User: The target is the DUF7803 domain-containing protein from Marchantiales.

Target sequence: MDTDAQEQIEEVILTGDDLMMGPPSPLVPPDLAPRILDGMELCSANLRKLFECLHKNDIEPFCQDEILMYRRCSQARDTALRARIYGAEEALGVDLPEDEVRERVVKLQSEATLLERRFVLASGVEGVEGFRQRWSLNGQLHDTKKRIESLERGLASQHEEPAAAIEPPRKRSWYQLCLAHQQQILVFTRLVRLFQFEMKKIQREGEKRA

Starting minibinder: MKISFDELIEFLRSIFKDDKESLELIDLFEKIMKDPKKREKYGSFALYLLSDYLNVKGKLTEEDREIIENFQ

Folding the sequences together gives this model.
Amino acid sequence: MDTDAQEQIEEVILTGDDLMMGPPSPLVPPDLAPRILDGMELCSANLRKLFECLHKNDIEPFCQDEILMYRRCSQARDTALRARIYGAEEALGVDLPEDEVRERVVKLQSEATLLERRFVLASGVEGVEGFRQRWSLNGQLHDTKKRIESLERGLASQHEEPAAAIEPPRKRSWYQLCLAHQQQILVFTRLVRLFQFEMKKIQREGEKRA
Amino acid sequence: MKISFDELIEFLRSIFKDDKESLELIDLFEKIMKDPKKREKYGSFALYLLSDYLNVKGKLTEEDREIIENFQ
């Protein structure tokens, strides 16, 4: 414990730019978010304490304890989030019909291809901004590939062990809950995507609520 | 493309209007940024921390995240 705290304290005395170069937090898939986030501690209290410290004090290697506490909490949070994301994808691979799993894999592969293209485009951006863009895109790409692997692992388990007694009792309650929630998220996501940014949310809200 | 600080705050409040914890953090972020010296010294760091937290909520689209990154 002491060694870890001492090591983190020394690293945290770095500038804010150094901290912004850390591993990006995972992007939670909207269709899985309610399951993934249920009961999760997202570190709001630690961040609130850090913001309160920044508001009251602006100096010293000031707020180092608050920075360290948030960093530790967010690192544990991100590990847990990734485990839940990959577990949820694997469960979908187990529970969904093979053609639906393969359709989801194709969609994720398309997302990975777009991320690879954006990564190539970001290679033309110099300096810290270019590095941050590439770092974030690489993290998103890595996470997307892991989601694909988890889906495929779940699908493979449908085919490997014909322990039929295990499969027939499935109530599909998990599957049914996931599907219903996925449809609500898809409707919301589609409405948001039709909005091209700035005014689209306002325009969408005004038009569709009539 | 680029939006003003007030537009950023209203943008974030709109997205997280039903999320009390996120709204409290957005309010604290706003207080930090209202001090010109703190904004110059810590603004990028505070924005990074806020966006990192908000990203895990699963409510921001790719376009939303680009708006936040481009605020500067």
């Amino acid at each position: 414990m002491d060694t870890d705290a001492q090591e983190q304290i020394e690293e945290v005395i770095l500038t804010g730019d150094d901290l912004m170069m850390g591993p990006p937090s995972p992007l939670v898939p909207p269709d899985l978010a309610p399951r993934i986030l249920d009961g999760m501690e997202l570190c709001s209290a630690n961040l609130r304490k850090l913001f309160e410290c920044l508001h009251k004090n602006d100096i010293e290697p000031f707020c180092q304890d608050e920075i360290l506490m948030y960093r530790r909490c967010s690192q544990a949070r991100d590990t847990a989030l990734r485990a839940r994301i990959y577990g949820a994808e694997e469960a979908l691979g187990v529970d969904l019909p093979e053609d639906e799993v393969r359709e989801r894999v194709v969609k994720l592969q398309s997302e990975a291809t777009l991320l690879e293209r954006r990564f190539v485009l970001a290679s033309g951006v110099e300096g810290v901004e270019g590095f941050r863009q590439r770092w974030s895109l690489n993290g998103q790409l890595h996470d997307t590939k892991k989601r694909i692997e988890s889906l495929e692992r779940g699908l493979a388990s449908q085919h490997e062990e014909p322990a039929a007694a295990i499969e027939p009792p499935r109530k599909r309650s998990w599957y049914q809950l996931c599907l219903a929630h996925q449809q609500q998220i898809l409707v919301f996501t589609r409405l948001v995507r039709l909005f091209q940014f700035e005014m689209k949310k306002i325009q969408r809200e005004g038009e569709k609520r009539a | 493309m680029k939006i003003s600080f007030d537009e950023l705050i209203e943008f974030l409040r709109s997205i997280f209007k039903d999320d009390k914890e996120s709204l409290e953090l957005i309010d604290l972020f706003e207080k930090i940024m209202k001090d010109p010296k703190k904004r110059e010294k810590y603004g990028s760091f505070a924005l990074y921390l806020l966006s990192d937290y908000l990203n895990v909520k699963g409510k921001l689209t790719e376009e939303d995240r680009e708006i936040i990154e481009n605020f500067q």

Model: All structures and binding effects here are computational predictions, not experimental measurements.

User: Call the best design so far the template. In the first step, does the binder with Gly58→Pro + Ile67→Val bind less or more avidly than the template?

Model: About equally avidly, by prediction, so the template stays. Binder loop residue Gly58 only grazes the target, whereas proline rests against target Pro30, Ala33 and Leu37, to no evident advantage. Binder position 67 makes no lasting contact either way.

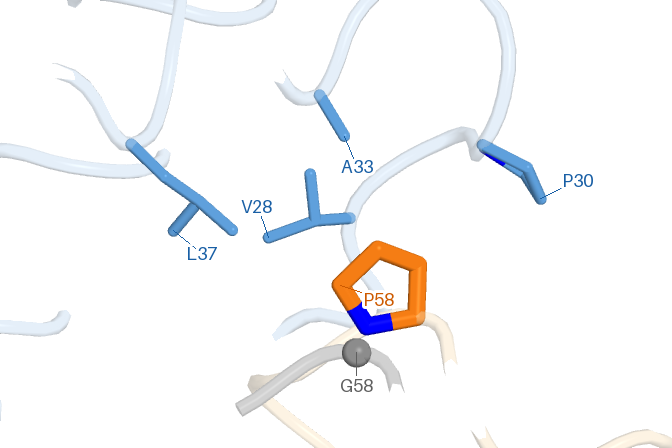
Gly58→Pro by target Val28, Pro30, Ala33 and Leu37, with the old residue gray, the new orange and the target's blue. Here and below, any dashes link polar atoms that lie close in one sampled model; the discussion ignores those that don't recur across predictions.

User: Any binding benefit from Val56→Met + Lys57→Val?

Model: No predicted benefit and no harm, so neither is kept. Methionine retains valine's contacts with target Arg77 and Leu81 and adds Ser25 and Leu42. Shortening binder residue 57 loosens its contact with that same Leu42, perhaps offsetting the gain.

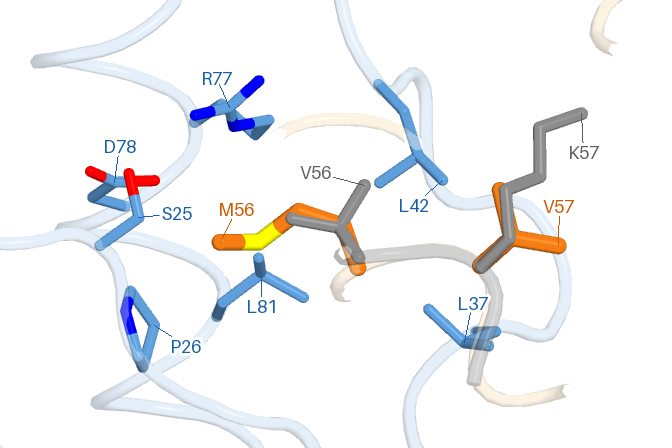
Val56→Met + Lys57→Val by target Ser25, Leu42, Arg77 and Leu81.

User: Does Phe45→Val + Tyr48→Ile reduce the binder's affinity?

Model: No, it raises the predicted affinity, and this becomes the template. In the binder's third helix, Val45 keeps target Gly16 but gives up Leu19 and Ile67. Binder Ile48 keeps target Met20 and adds Arg132 and Trp135, while binder Leu49 picks up target Leu19. Compact hydrophobic side chains may fit here better than aromatic rings, though neither mutation is tested alone.

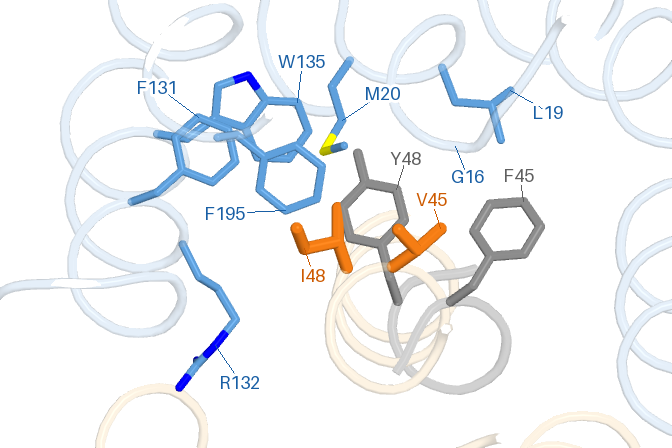
Phe45→Val + Tyr48→Ile by target Gly16, Met20, Arg132 and Trp135.

User: Is binding lost with Lys41→Arg + Lys57→Phe?

Model: Yes, modelled binding declines. Binder Lys41 forms a salt bridge with target Glu60, which arginine does not maintain. Binder Phe57 sits closer against target Leu42 than lysine does, but binder Asp52 ends up near the similarly charged target Asp78. Poorer electrostatics may outweigh the added packing.

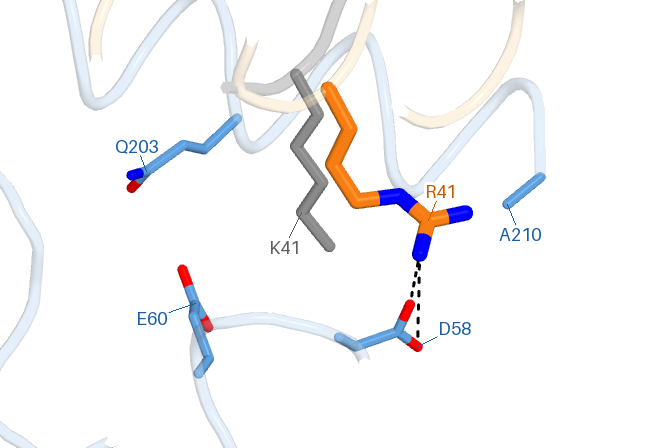
Lys41→Arg by target Asp58, Glu60 and Gln203.

User: Does the Glu21→Thr + Tyr53→Arg variant bind less or more avidly?

Model: Far less avidly, in the prediction. Binder residue 21 loses its hydrogen bond to target Ser44. Binder Tyr53 lies against target Leu42, Ser44 and Leu47; arginine makes hydrogen bonds there, but brings positive charge close to target Arg77. That partly hydrophobic site probably disfavors a cation.

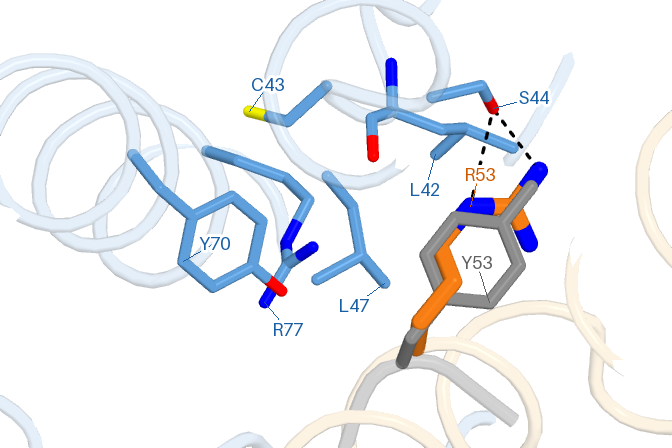
Tyr53→Arg by target Leu42, Ser44, Leu47 and Arg77.

User: Any benefit from Tyr42→Asp + Ile48→Ser + Asn55→Tyr + Val56→Leu?

Model: None. It's a predicted liability, and the binder shifts position. Its Asp42 approaches negatively charged target Asp58, its Ser48 loses target Arg132 and Trp135, and its Tyr55 drops hydrogen bonds to the backbone of target Ser25 and Val28. Leucine keeps valine's partners. Several of these changes could contribute.

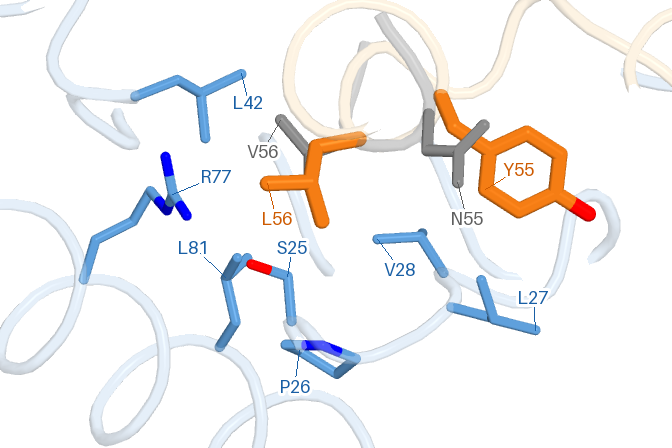
Asn55→Tyr + Val56→Leu by target Leu27, Arg77 and Leu81, with the old binder laid onto the new pose.

User: Does Lys41→Phe + Tyr53→Lys reduce affinity?

Model: Yes, computed affinity falls sharply. Phenylalanine trades the salt bridge with target Glu60 for contact with Ile59 and Gln203. Binder Lys53 still reaches tyrosine's partners and hydrogen-bonds to target Ser44, but packing against target Phe51, Tyr70 and Arg132 thins elsewhere. As with arginine, a flexible cation seems a poor replacement for the ring.

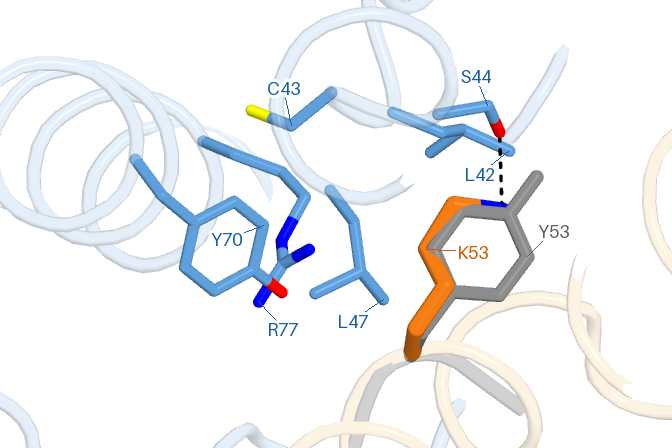
Tyr53→Lys by target Leu42, Ser44, Leu47 and Arg77.

User: Is binding lost with Lys41→Tyr + Asn55→Tyr?

Model: No, it's predicted to be preserved, and the template stays. Binder Tyr41 leans on target Ile59 instead of pairing with Glu60. Binder Tyr55 loses the hydrogen bond to target Ser25 but keeps Leu27 and the backbone bond with Val28. New contacts from the binder's N-terminal region may compensate.

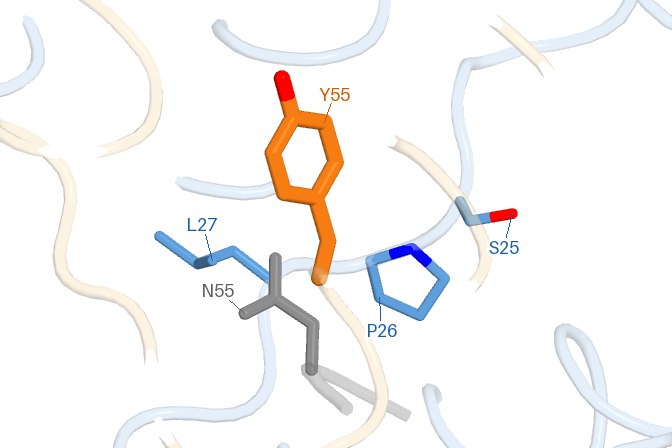
Asn55→Tyr by target Ser25, Pro26 and Leu27.

User: Does Leu25→Gln + Asp52→Asn + Asn55→Ser + Glu62→Gln make the design bind less or more avidly?

Model: More avidly, as modelled, and all four enter the template. Binder Gln25 gives up target Phe51 but hydrogen-bonds to the Ser44 backbone. Binder Asn52 keeps its bond to the target Ser25 backbone while losing Pro24 and Trp135. Binder Ser55 releases target Ser25 but holds Leu27 and Val28.

In the binder's fourth helix, Glu62 sits near target Glu111; glutamine removes that pairing of like charges and hydrogen-bonds to target Gln140. Replacing acids with neutral amides plausibly helps, but no single mutation can take the credit.

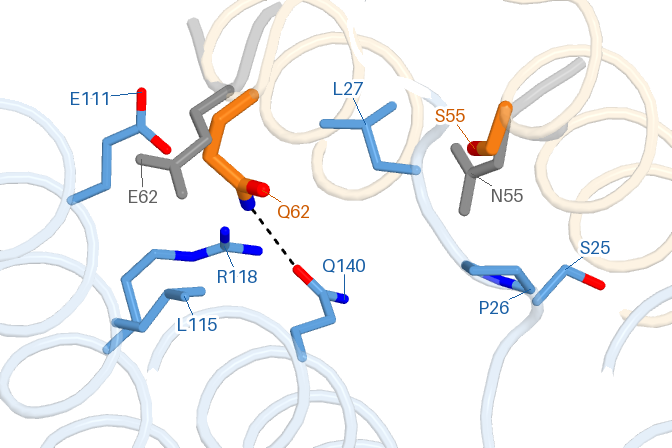
Asn55→Ser + Glu62→Gln by target Leu27, Glu111, Leu115 and Gln140.

User: Any benefit from Lys41→His + Gln62→Ser?

Model: Neither benefit nor harm is expected, so neither is kept. Histidine exchanges lysine's salt bridge, now with target Asp58, for contact with Ile59. Serine leaves target Leu27, Leu115 and Gln140 but hydrogen-bonds to Arg118, apparently an even trade overall.

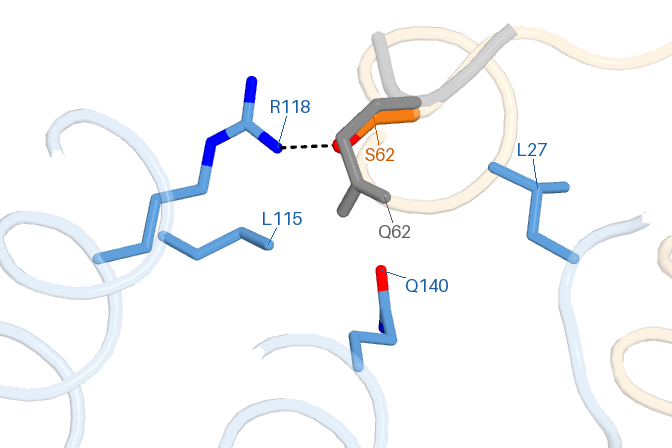
Gln62→Ser by target Leu27, Leu115, Arg118 and Gln140, with the old binder laid onto the new pose.

User: Does Gln25→Glu + Val56→Tyr reduce affinity?

Model: Yes, it reduces the predicted affinity. Glutamate hydrogen-bonds to the target backbone at Arg48 instead of Ser44. Tyrosine reaches beyond valine's partners to target Ser25, Val28, Leu37 and Leu42, but the binder moves: its Leu49 loses target Leu19 and Phe51, and its Asn52 loses the bond to target Ser25. The ring may gain local contacts at the expense of the overall fit.

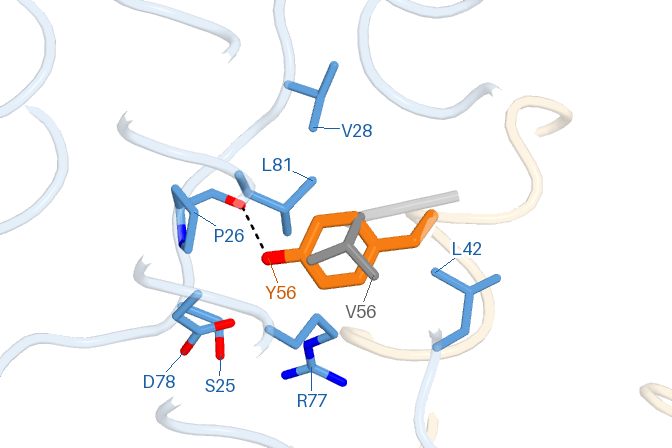
Val56→Tyr by target Pro26, Val28, Leu42, Arg77 and Leu81.

User: Is binding lost with Lys38→Arg + Ile48→Ser + Gly58→Leu + Gln62→Asn?

Model: Yes, predicted binding declines steeply, and the pose changes. Arginine lacks lysine's salt bridge to target Asp58, serine abandons target Met20 and Arg132, and asparagine holds none of glutamine's partners. Leucine meets target Ile185, outside the template's site. Both steps with binder Ser48 shift and fare worse, suggesting that hydrophobic bulk there helps seat the helix.

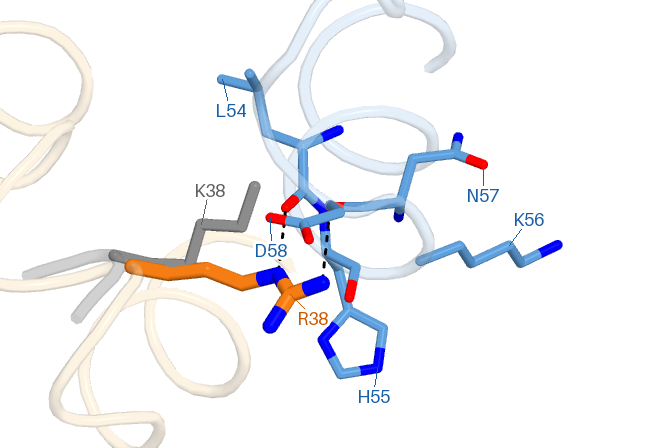
Lys38→Arg by target Leu54, His55, Asn57 and Asp58, with the old binder laid onto the new pose.

User: Does the Lys38→Leu + Asn52→Arg + Val56→Thr + Gln72→Asn variant bind less or more avidly?

Model: About equally avidly, by computation, so the template stands. Leucine keeps target His55 but loses lysine's polar bonds. Arginine bonds to the target backbone at Leu19, Met20 and Gly22 instead of Ser25, possibly compensating. Threonine, shaped like valine, retains target Arg77 and Leu81 though not Pro26. Binder residue 72 has no stable contact before or after.

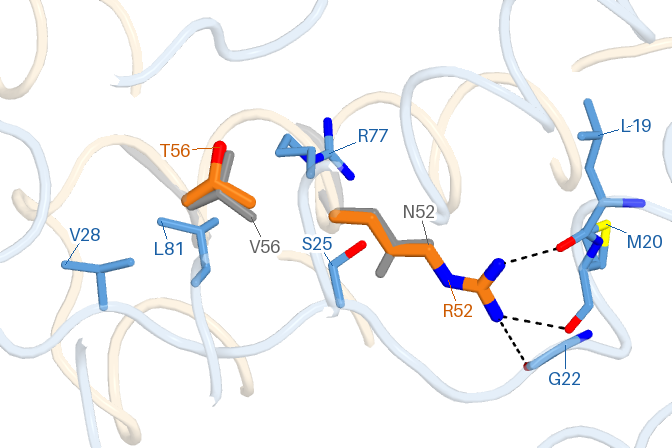
Asn52→Arg + Val56→Thr by target Leu19, Met20, Gly22 and Arg77, with the old binder laid onto the new pose.

User: Any benefit from Lys38→Arg + Ala46→Ile + Asn52→Thr + Ser55→Leu?

Model: None. It's a modelled liability. Isoleucine meets target Phe51 more fully than alanine, and leucine preserves serine's contacts. However, arginine loses target Asp58 and His55, and binder residues 52 and 65 both stop bonding to the target Ser25 backbone. The extra packing seems not to repay those losses.

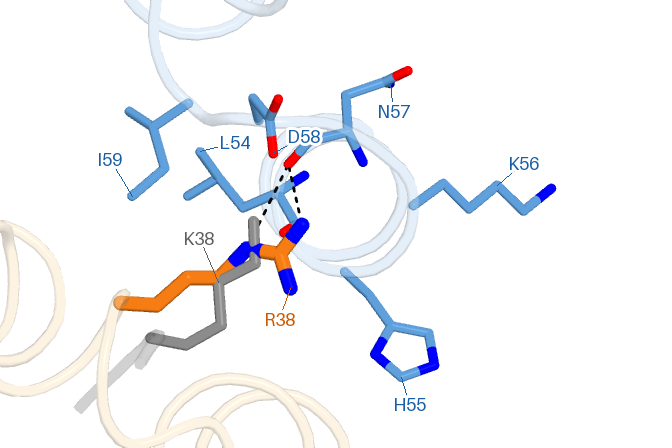
Lys38→Arg by target Leu54, His55, Asn57 and Asp58.

User: Does Lys20→Pro + Lys38→Arg + Tyr42→Asn + Ser44→Lys reduce affinity?

Model: No, predicted affinity stays about level, and the template is unchanged. Here arginine keeps the salt bridge to target Asp58. Asparagine trades tyrosine's packing against target Asp58 and Ile59 for extra backbone bonds at Leu54 and Asn57. Binder Lys44 gains a salt bridge with target Glu129 but also nears Arg132, so attraction and repulsion may cancel. Binder position 20 stays off the interface.

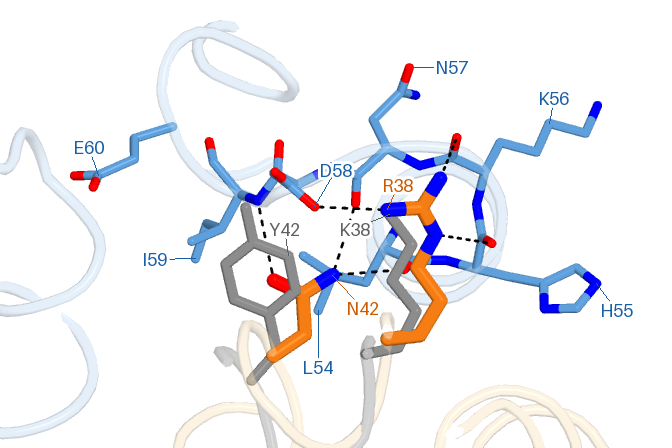
Lys38→Arg + Tyr42→Asn by target Leu54, Asn57, Asp58 and Ile59.

User: Is binding lost with Val56→Trp + Lys57→Leu?

Model: Yes, it's expected to decline. Tryptophan spreads onto target Ser25, Val28, Leu37 and Leu42, while leucine loses most of lysine's contact with Leu42. The binder shifts, its Val45 leaving target Gly16 and its Leu49 leaving target Leu19 and Phe51. This echoes tyrosine at position 56 and suggests too little room for a large ring.

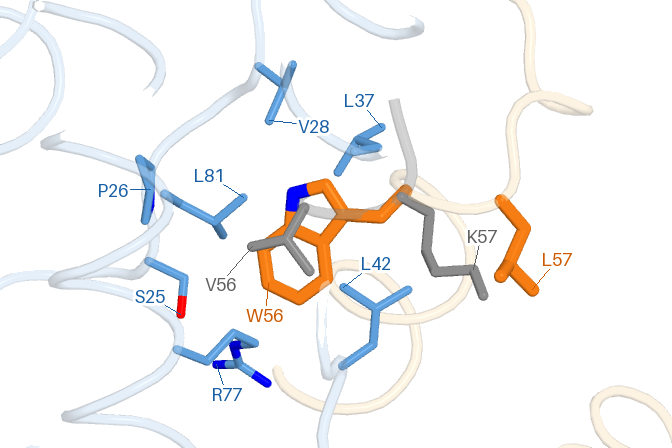
Val56→Trp + Lys57→Leu by target Val28, Leu37, Leu42, Arg77 and Leu81.

User: Does the Tyr53→Leu + Lys57→Ala + Leu60→Ala + Glu66→Gln variant bind less or more avidly?

Model: Less avidly, the prediction says. Binder Leu53 keeps target Leu47 but loses Leu42 and Ser44, and binder Ala57 hardly reaches target Leu42. Binder Gln66 still touches target Arg118 but cannot form glutamate's salt bridge, and binder Glu69 loses its bridge there too. Binder position 60 is peripheral either way, so the lost ring and charge pairs are likelier causes.

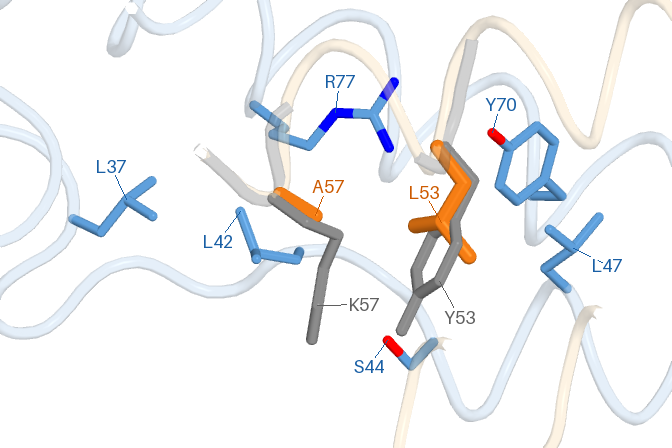
Tyr53→Leu + Lys57→Ala by target Leu42, Ser44 and Leu47.

User: Which design is best overall?

Model: The template carrying Phe45→Val + Tyr48→Ile and Leu25→Gln + Asp52→Asn + Asn55→Ser + Glu62→Gln. It is predicted to bind far better than the start, with a confidently modelled interface.

Final sequence: MKISFDELIEFLRSIFKDDKESLEQIDLFEKIMKDPKKREKYGSVALILLSNYLSVKGKLTQEDREIIENFQ

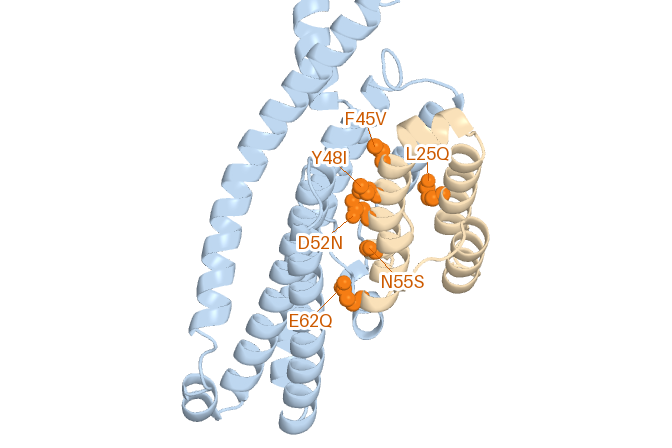
The final complex, with the target pale blue, the binder pale orange and side chains that differ from the start as orange spheres.

User: What does this target want from a binder?

Model: The predictions favor a largely hydrophobic third helix with polar anchors around it, though mutations always come in groups, so individual preferences are inferred. At the center, they favor compact binder Val45 and Ile48 against target Met20, binder Leu49 and Leu50 against target Phe51, and binder Tyr53 across target Leu42, Ser44 and Leu47. Binder position 56 suits a modest side chain against target Arg77 and Leu81, with methionine and threonine tolerated in place of valine. From the second helix, binder Leu28 and Ile32 also cover target Phe51.

Around this core, the favored design uses neutral amides: binder Gln25 and Asn52 bond to the backbone of target Ser44 and Ser25, and binder Gln62 bonds to target Gln140. Binder Glu66 and Glu69 pair with target Arg118, and binder Lys38 and Lys41 with target Asp58, although both lysines appear replaceable.

On the binder, the predictions argue against a cation or leucine at 53, serine at 48, large aromatics at 56, and probably acids facing target Asp58 or Glu111. Extra contacts seem not to pay when they move the central helix off its existing partners.